Side-chain requirements of a minibinder for a DinB-like protein

A binder at this site had to satisfy a chemically mixed surface, with aromatic rings and histidines lying among acidic and basic side chains. Covering such a surface removes water from polar groups, which then need new partners. The target was a DinB-like domain-containing protein from Bacillales, and the binder was a helical minibinder of 72 residues. Nothing here was measured, and every structure and outcome is a prediction.

Target sequence: MDVRFPIGEFEAPTNSTLVDVKQWMSEIEAYSDQLKETVHQLSDEQLERCYREGSWTVRQLVHHIADSQINLYERLKMALTEVDVTAFMFNQERWAELPDSKLPMQVSIAILEGLNQRVVEMGNHVTEGELNRSIKLSDGSNVPVSELLAKLSWHERHHLEHIKIALSDQGVSKE

Starting binder: GMKLSKYATKPSRYAIKLMEELIKDPDFKDYPGKDKAYELLKIAKSAKAKPKDFDELRKVLKKARNKIFDGK

Backbone model:
Amino acid sequence: MDVRFPIGEFEAPTNSTLVDVKQWMSEIEAYSDQLKETVHQLSDEQLERCYREGSWTVRQLVHHIADSQINLYERLKMALTEVDVTAFMFNQERWAELPDSKLPMQVSIAILEGLNQRVVEMGNHVTEGELNRSIKLSDGSNVPVSELLAKLSWHERHHLEHIKIALSDQGVSKE
Amino acid sequence: GMKLSKYATKPSRYAIKLMEELIKDPDFKDYPGKDKAYELLKIAKSAKAKPKDFDELRKVLKKARNKIFDGK
């Protein structure tokens, strides 16, 4: 189908329950081991592979996953603690071109290991009332806690599939 | 574009900027919702835009950004 959405597009949840949250936290809790197994002992050539022509490399994808989790994590904390505060939206394409995206991917794997544990702890204690709290983004849109928790699970799993495709026979080399 | 509506608050102007950048993305030409995005951008940049027009722009912008950027 469309290799850009190997597990389907993200769908913002509606009418979420704590059962849904428990499911997402289970997915996040298991994620770091899945990533590490997938990227175990990659060569430099493998780190430069892409899942389609023009996409990010495996190295960039790992760093992007960490960048996105950081942003979602901070938004989650703000949504749970603040009233009438705005979070800024990051420019993911420009971030992927900054020099830290050339570091060994292990740096971002370490970030994900620690950050995802903290996300799981927060999610395991969220109340139903808190699911409807929200954070405003700099474009004026609102994002509820339930959507942030769902995206924290979906986004890293989405890009893990891109990494698997890049490392498979279907992957392409970035020149 | 220089004569934005009196309802074009700072967040609304940023949403306009984000949509303007998005329509220049190479993947936008194949985005199924592009005609709606162009229509809403034109409305949002007019002097007569109302708060509901900016709400609709933000809704379409979110959907379009998710489709294009999550697929990078």

Each variant was made from the best design so far and compared with it. All substitutions were in the binder.

The first variant combined p.Asp27Tyr, p.Asp70Glu and p.Lys72Tyr. Asp27 had formed salt bridges with target Arg4 and Arg52, Asp70 with target Lys151, and the terminal Lys72 with target Glu93. It scored far below the starting design and had no reliable pose. Removing charged partners at positions 27 and 72 may have contributed.

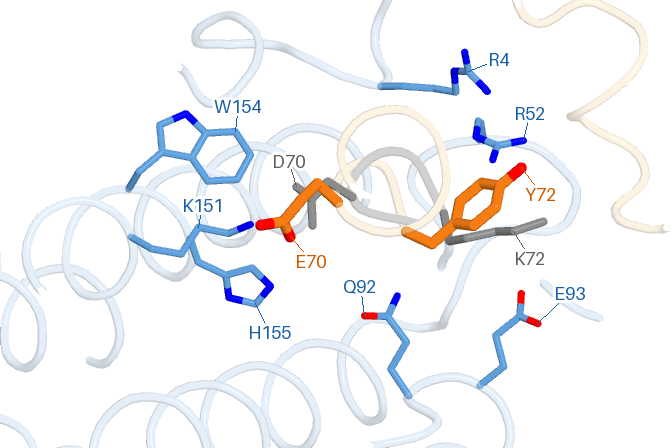
p.Asp70Glu and p.Lys72Tyr overlaid on the earlier pose near target Glu93 and Lys151, with old side chains gray, new ones orange and target residues blue. Only one of the repeated predictions is pictured each time, with dashes for its possible hydrogen bonds; a bond that most other predictions lack is treated as absent in the text.

The substitutions p.Asp27Asn and p.Lys67Asp altered the same aspartate and a lysine that paired with target Glu9 while lying near target Arg4. The pair was computed to be unfavorable. Asn27 only grazed target Arg52, while Asp67 paired with Arg4 but faced the like charge of Glu9. The reversal apparently traded one repulsion for another, leaving the lost bridges of Asp27 uncompensated.

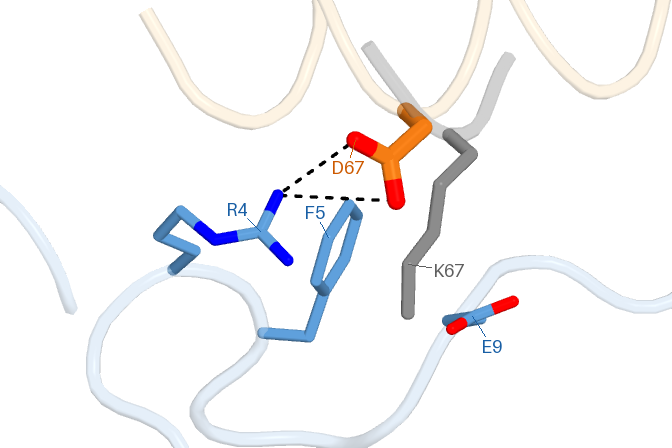
p.Lys67Asp with target Arg4, Phe5 and Glu9.

In the first helix, p.Tyr14Phe and p.Leu18Phe replaced residues resting on target Ser138 and Asp139, and on target Met89, respectively. This variant underperformed in silico. Phe14 lost contact with Asp139 and Phe18 gained it, so a nonpolar ring may have been a poorer neighbor for the carboxylate than tyrosine was.

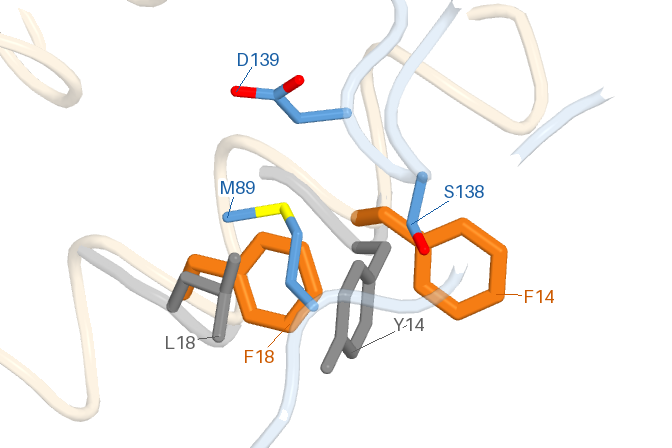
p.Tyr14Phe and p.Leu18Phe with target Met89, Ser138 and Asp139.

Next, p.Asp25Pro changed a loop residue near target Glu93, and p.Arg58Leu changed an arginine that lay along target Asp139 to Ser141 and hydrogen-bonded to the Asp139 backbone. The result was predicted to be very harmful, and the binder could not be placed with confidence. Leucine cannot donate that side-chain bond, and proline may have strained the loop.

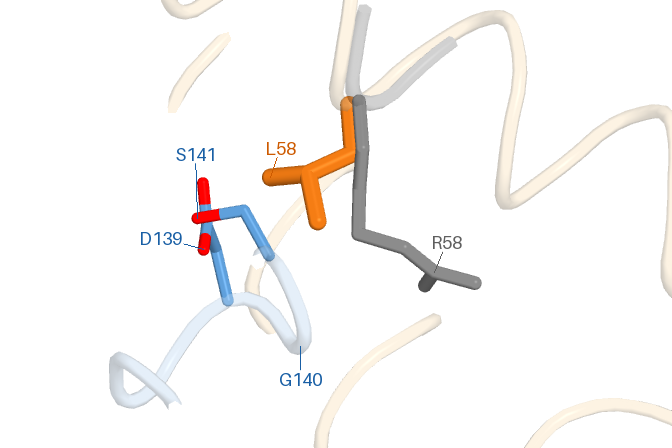
p.Arg58Leu overlaid on the earlier pose beside target Asp139, Gly140 and Ser141.

Another variant carried p.Asp25Arg, p.Phe69Tyr and p.Asp70Phe. Asp25 had neighbored target Glu93, Phe69 had touched target Gln92 and Glu93, and Asp70 had lain against target Phe5 and Trp154. It scored far below the starting design. No dependable pose emerged to show which change was responsible.

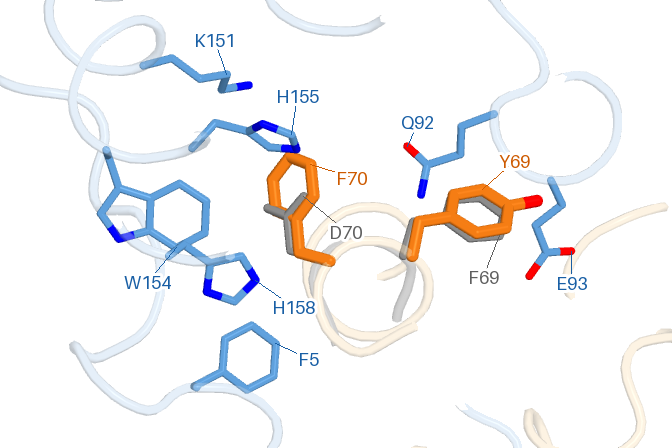
p.Phe69Tyr and p.Asp70Phe with target Phe5, Gln92, Glu93 and Trp154.

With p.Leu18Ala, p.Gly71Ala and p.Lys72Glu, the changes fell on the contact with target Met89, a glycine whose backbone bonded to target Tyr51 and Arg52, and the partner of target Glu93. Binding was predicted to weaken greatly, and the pose was uncertain. Lost hydrophobic contact and repulsion from Glu93 were both plausible causes.

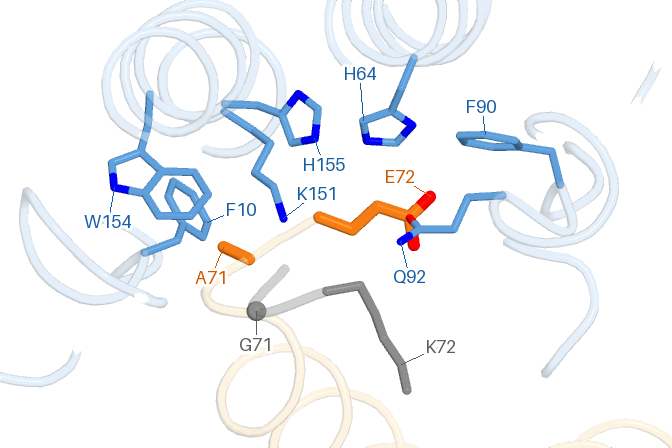
p.Gly71Ala and p.Lys72Glu overlaid on the earlier pose near target Gln92, Lys151 and Trp154.

The pair p.Asp70Phe and p.Gly71Ser replaced the partner of target Lys151 and the glycine beside target Tyr51 and Arg52. This variant outperformed the starting design in silico and became the best design so far. Phe70 lay against target Phe5, Lys151, Trp154, His155 and His158, while Ser71 added contact with target Arg4, and both kept their backbone hydrogen bonds. Binder Lys72 gained a backbone bond to target Trp56. Filling an aromatic pocket probably outweighed the lost salt bridge, although the two substitutions were not separated. The earlier poor result with Phe70 had evidently depended on the residues accompanying it.

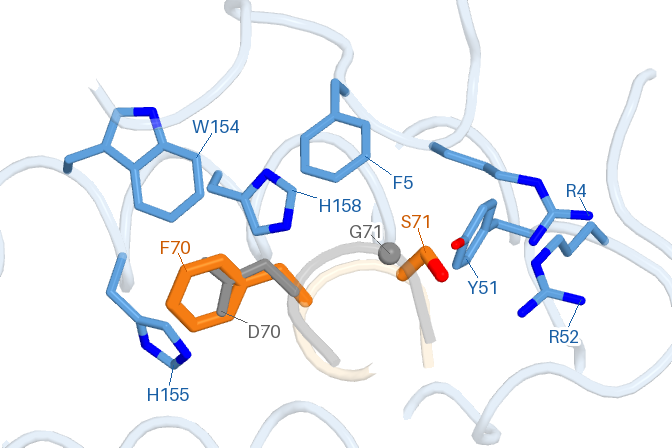
p.Asp70Phe and p.Gly71Ser with target Arg4, Phe5, Trp154, His155 and His158.

On this background, p.Arg58Glu and p.Phe69Pro altered the residues hydrogen-bonded to target Asp139 and Gln92. They were computed to be strongly unfavorable, leaving no trustworthy pose. Glutamate would bring a like charge toward Asp139, and proline could distort the end of the fourth helix.

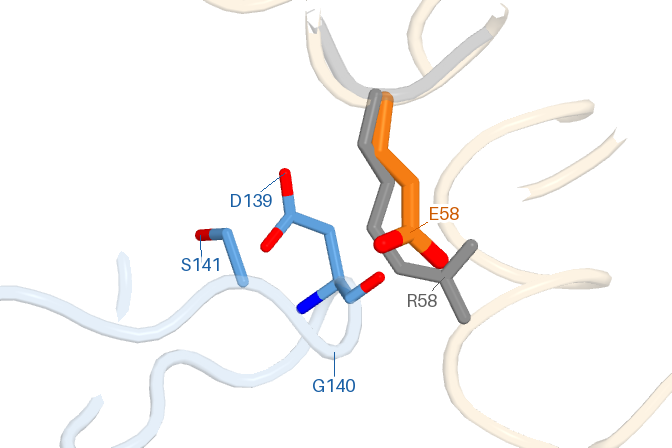
p.Arg58Glu overlaid on the earlier pose beside target Asp139, Gly140 and Ser141.

The following variant joined p.Thr9Ser, at a position without steady target contact, to p.Phe70Trp in the aromatic pocket and p.Ser71Gly beside target Arg4. It scored far below the best design so far. Trp70 no longer packed against target Phe5 or His158, Gly71 lost Arg4, and binder Lys72 lost its backbone bond to target Trp56. The larger ring may have fitted poorly, though the loss of serine could also have mattered.

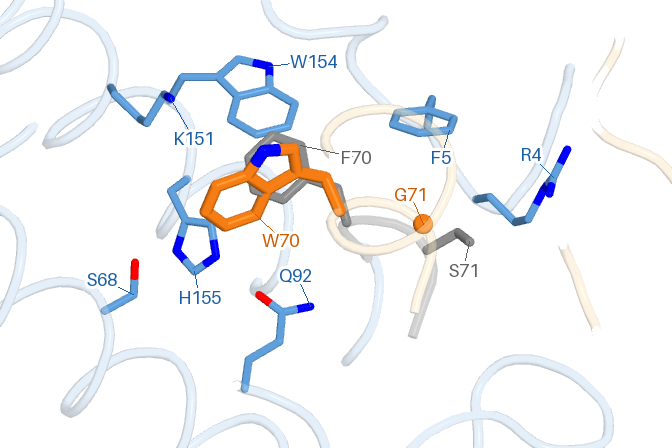
p.Phe70Trp and p.Ser71Gly with target Arg4, Phe5, Trp154 and His155.

Residues touching target Met89, Gln92 and Arg4 were then changed by p.Leu18Met, p.Phe69Tyr and p.Ser71Arg, respectively. The combination was predicted to be very harmful and yielded no credible complex. A long cation at position 71 might have been crowded and repelled by target Arg4 and Arg52.

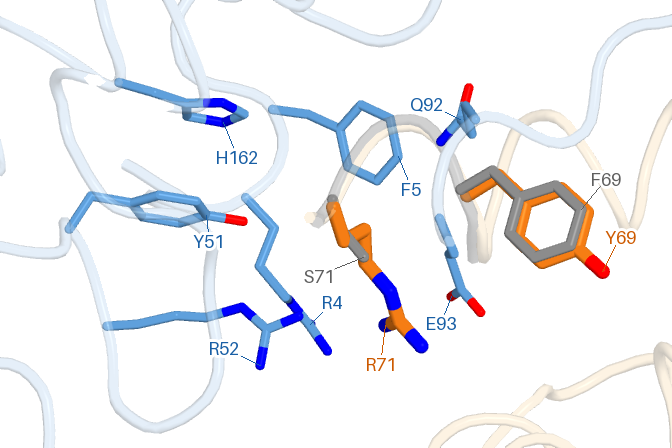
p.Phe69Tyr and p.Ser71Arg with target Arg4, Arg52, Gln92 and Glu93.

In the variant p.Leu18Asp, p.Leu61Gln and p.Lys72Gln, the old residues had covered target Met89, brushed target Asp139, and engaged target Trp56 and Glu93, respectively. It underperformed badly in silico, with no settled pose. Aspartate is a poor match for methionine, and glutamine cannot form a salt bridge.

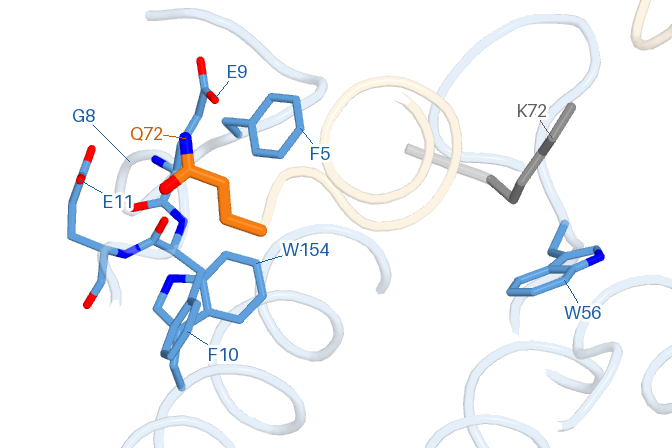
p.Lys72Gln overlaid on the earlier pose near target Phe5, Trp56 and Trp154.

A related variant paired p.Leu61Asn with p.Lys72Gln, again changing the light contact with target Asp139 and the partner of target Glu93. It too scored far below the best design so far and lacked a reliable pose, even with Leu18 intact. Besides the lost charge, a polar residue at position 61 may have disturbed the binder's own packing.

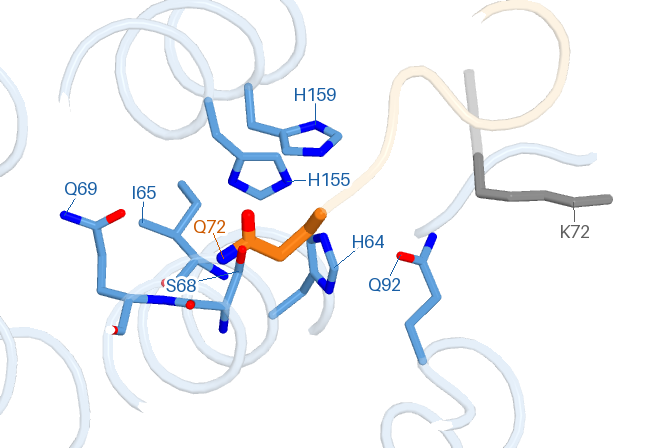
p.Lys72Gln overlaid on the earlier pose near target Gln92, His155 and His159.

Then p.Pro11Glu replaced a proline resting on target Asp139, and p.Lys72Met replaced the lysine against target Trp56 and Glu93. Together they were predicted to weaken binding. Glu11 spread across target Ser138 to Gly140, and Met72 held Trp56 but lost Glu93. Binder Arg58 also lost its hydrogen bond to Asp139. Methionine seemed to reproduce only the nonpolar part of the lysine's role.

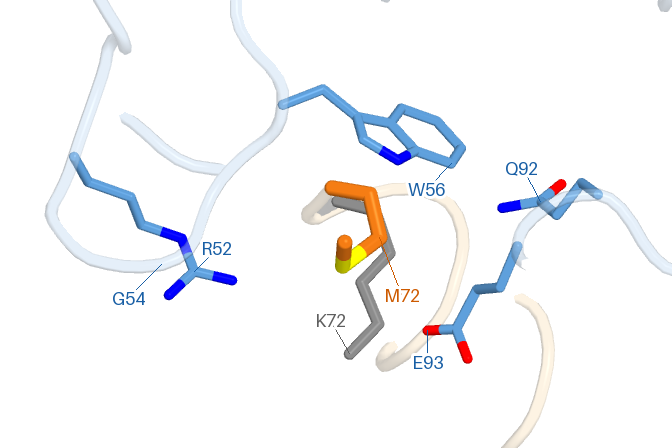
p.Lys72Met with target Trp56, Gln92 and Glu93.

The substitution p.Pro11Glu, beside target Asp139, recurred with p.Leu40Arg, which had no steady target contact, and p.Phe69Asn, beside target Gln92 and Glu93. This set was computed to be favorable and was carried forward. Glu11 again covered target Ser138 to Gly140, Arg40 remained off the interface, and Asn69 kept its packing and backbone bond with Gln92. Broader coverage by Glu11 may have helped, but no single substitution could be credited. The result also pointed toward Met72 as the liability in the preceding variant.

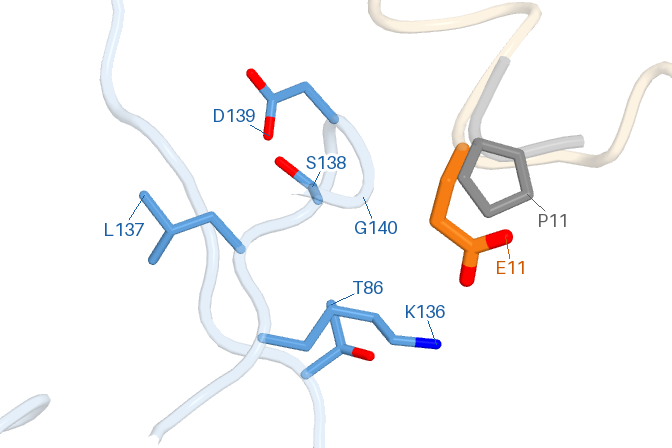
p.Pro11Glu with target Ser138, Asp139 and Gly140.

Both residues altered by p.Leu18Ile and p.Arg65Leu had packed against target Met89. The variant scored below the best design so far. Ile18 kept that contact, but Leu65 scarcely reached it, and binder Glu11 lost target Ser138. The length of arginine may have mattered more here than added hydrophobicity.

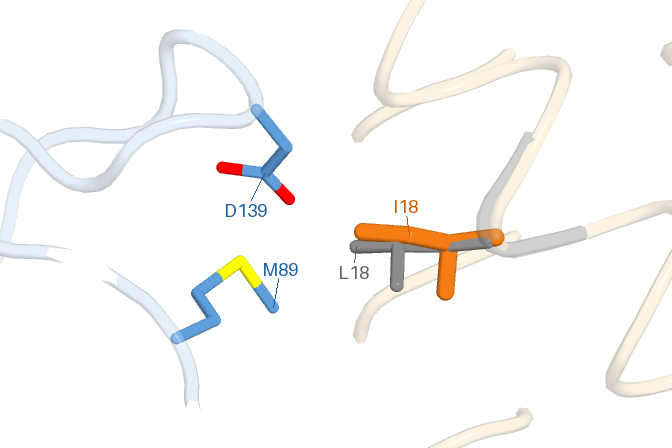
p.Leu18Ile with target Met89 and Asp139.

The set p.Leu18Glu, p.Asp25Ile and p.Ser71Ala changed residues next to target Met89, Glu93 and Arg4, respectively. A large weakening of binding was predicted. Glu18 left Met89 and approached the like charge of target Asp139, Ile25 made no steady contact, and Ala71 preserved the contacts of serine. Position 18 was thus the likeliest cause, and a new salt bridge from binder Arg65 to Asp139 did not compensate.

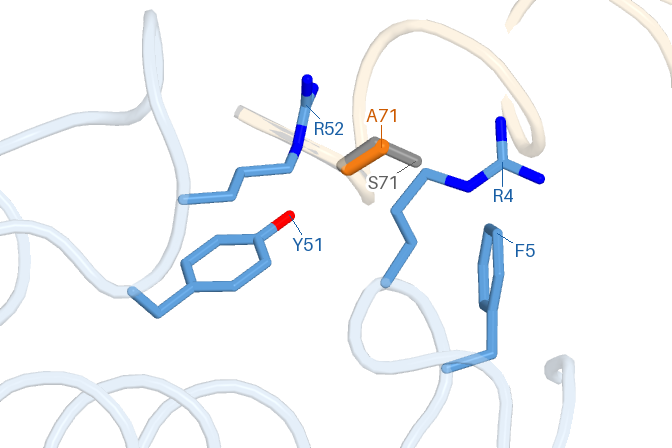
p.Ser71Ala with target Arg4, Phe5, Tyr51 and Arg52.

With p.Tyr14Gln, p.Asp27Trp and p.Lys62Tyr, the binder exchanged a ring lying on target Ser138 and Asp139 and the residues paired with target Arg52 and Glu147. These changes were predicted to be harmful. Gln14 retained its neighbors, Trp27 packed against target Arg52 and Gly54, and Tyr62 hydrogen-bonded to Glu147. The neutral contacts were probably worth less than the salt bridges they replaced.

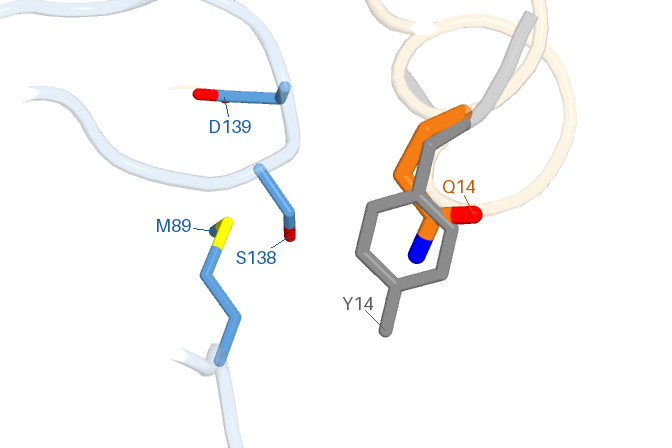
p.Tyr14Gln with target Met89, Ser138 and Asp139.

In another variant, p.Glu11Arg and p.Tyr14Asp altered residues covering target Ser138 and Asp139, while p.Asn69Asp altered the contact with target Gln92. It underperformed by a wide margin in silico. Arg11 touched only target Gly140 and Asp14 hardly met Ser138, whereas Asp69 kept its contacts. Binder Leu18 lost target Met89, and binder Arg58 lost its bond to Asp139, suggesting that this side of the interface had loosened.

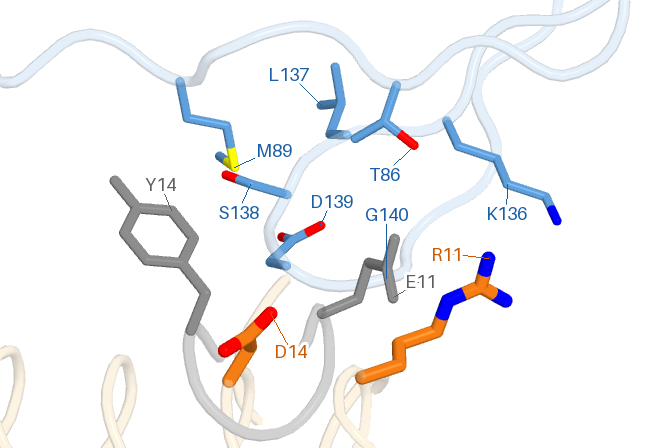
p.Glu11Arg and p.Tyr14Asp with target Ser138, Asp139 and Gly140.

The best design overall carried p.Pro11Glu, p.Leu40Arg, p.Phe69Asn, p.Asp70Phe and p.Gly71Ser. It scored far above the starting design, and its interface was predicted with confidence.

Final binder: GMKLSKYATKESRYAIKLMEELIKDPDFKDYPGKDKAYERLKIAKSAKAKPKDFDELRKVLKKARNKINFSK

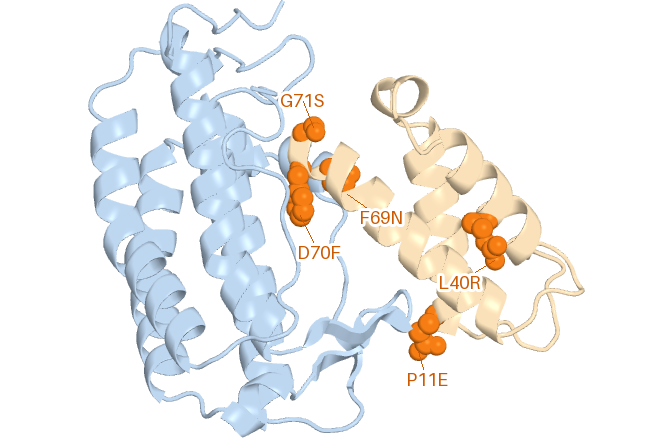
The final complex, with the target pale blue, the binder pale orange and the substituted side chains as orange spheres.

Because substitutions came in groups, preferences at single positions remained inferences. The predictions favored a binder whose C-terminal end placed Phe70 among target Phe5, Trp154, His155 and His158, a small Ser71 beside target Arg4, and a positive Lys72 against target Trp56 and Glu93. Position 69 bonded to target Gln92 through its backbone and did not need a ring. On the other side, they favored Glu11, Tyr14 and the hydrogen-bond donor Arg58 along target Ser138 to Gly140, with Leu18 and the long Arg65 against target Met89. Binder Asp27, Lys62 and Lys67 supplied opposite charges to target Arg52, Glu147 and Glu9. The predictions argued against removing these charge pairs, placing acids at positions 14, 18 or 58, and introducing tryptophan at position 70 or arginine at position 71.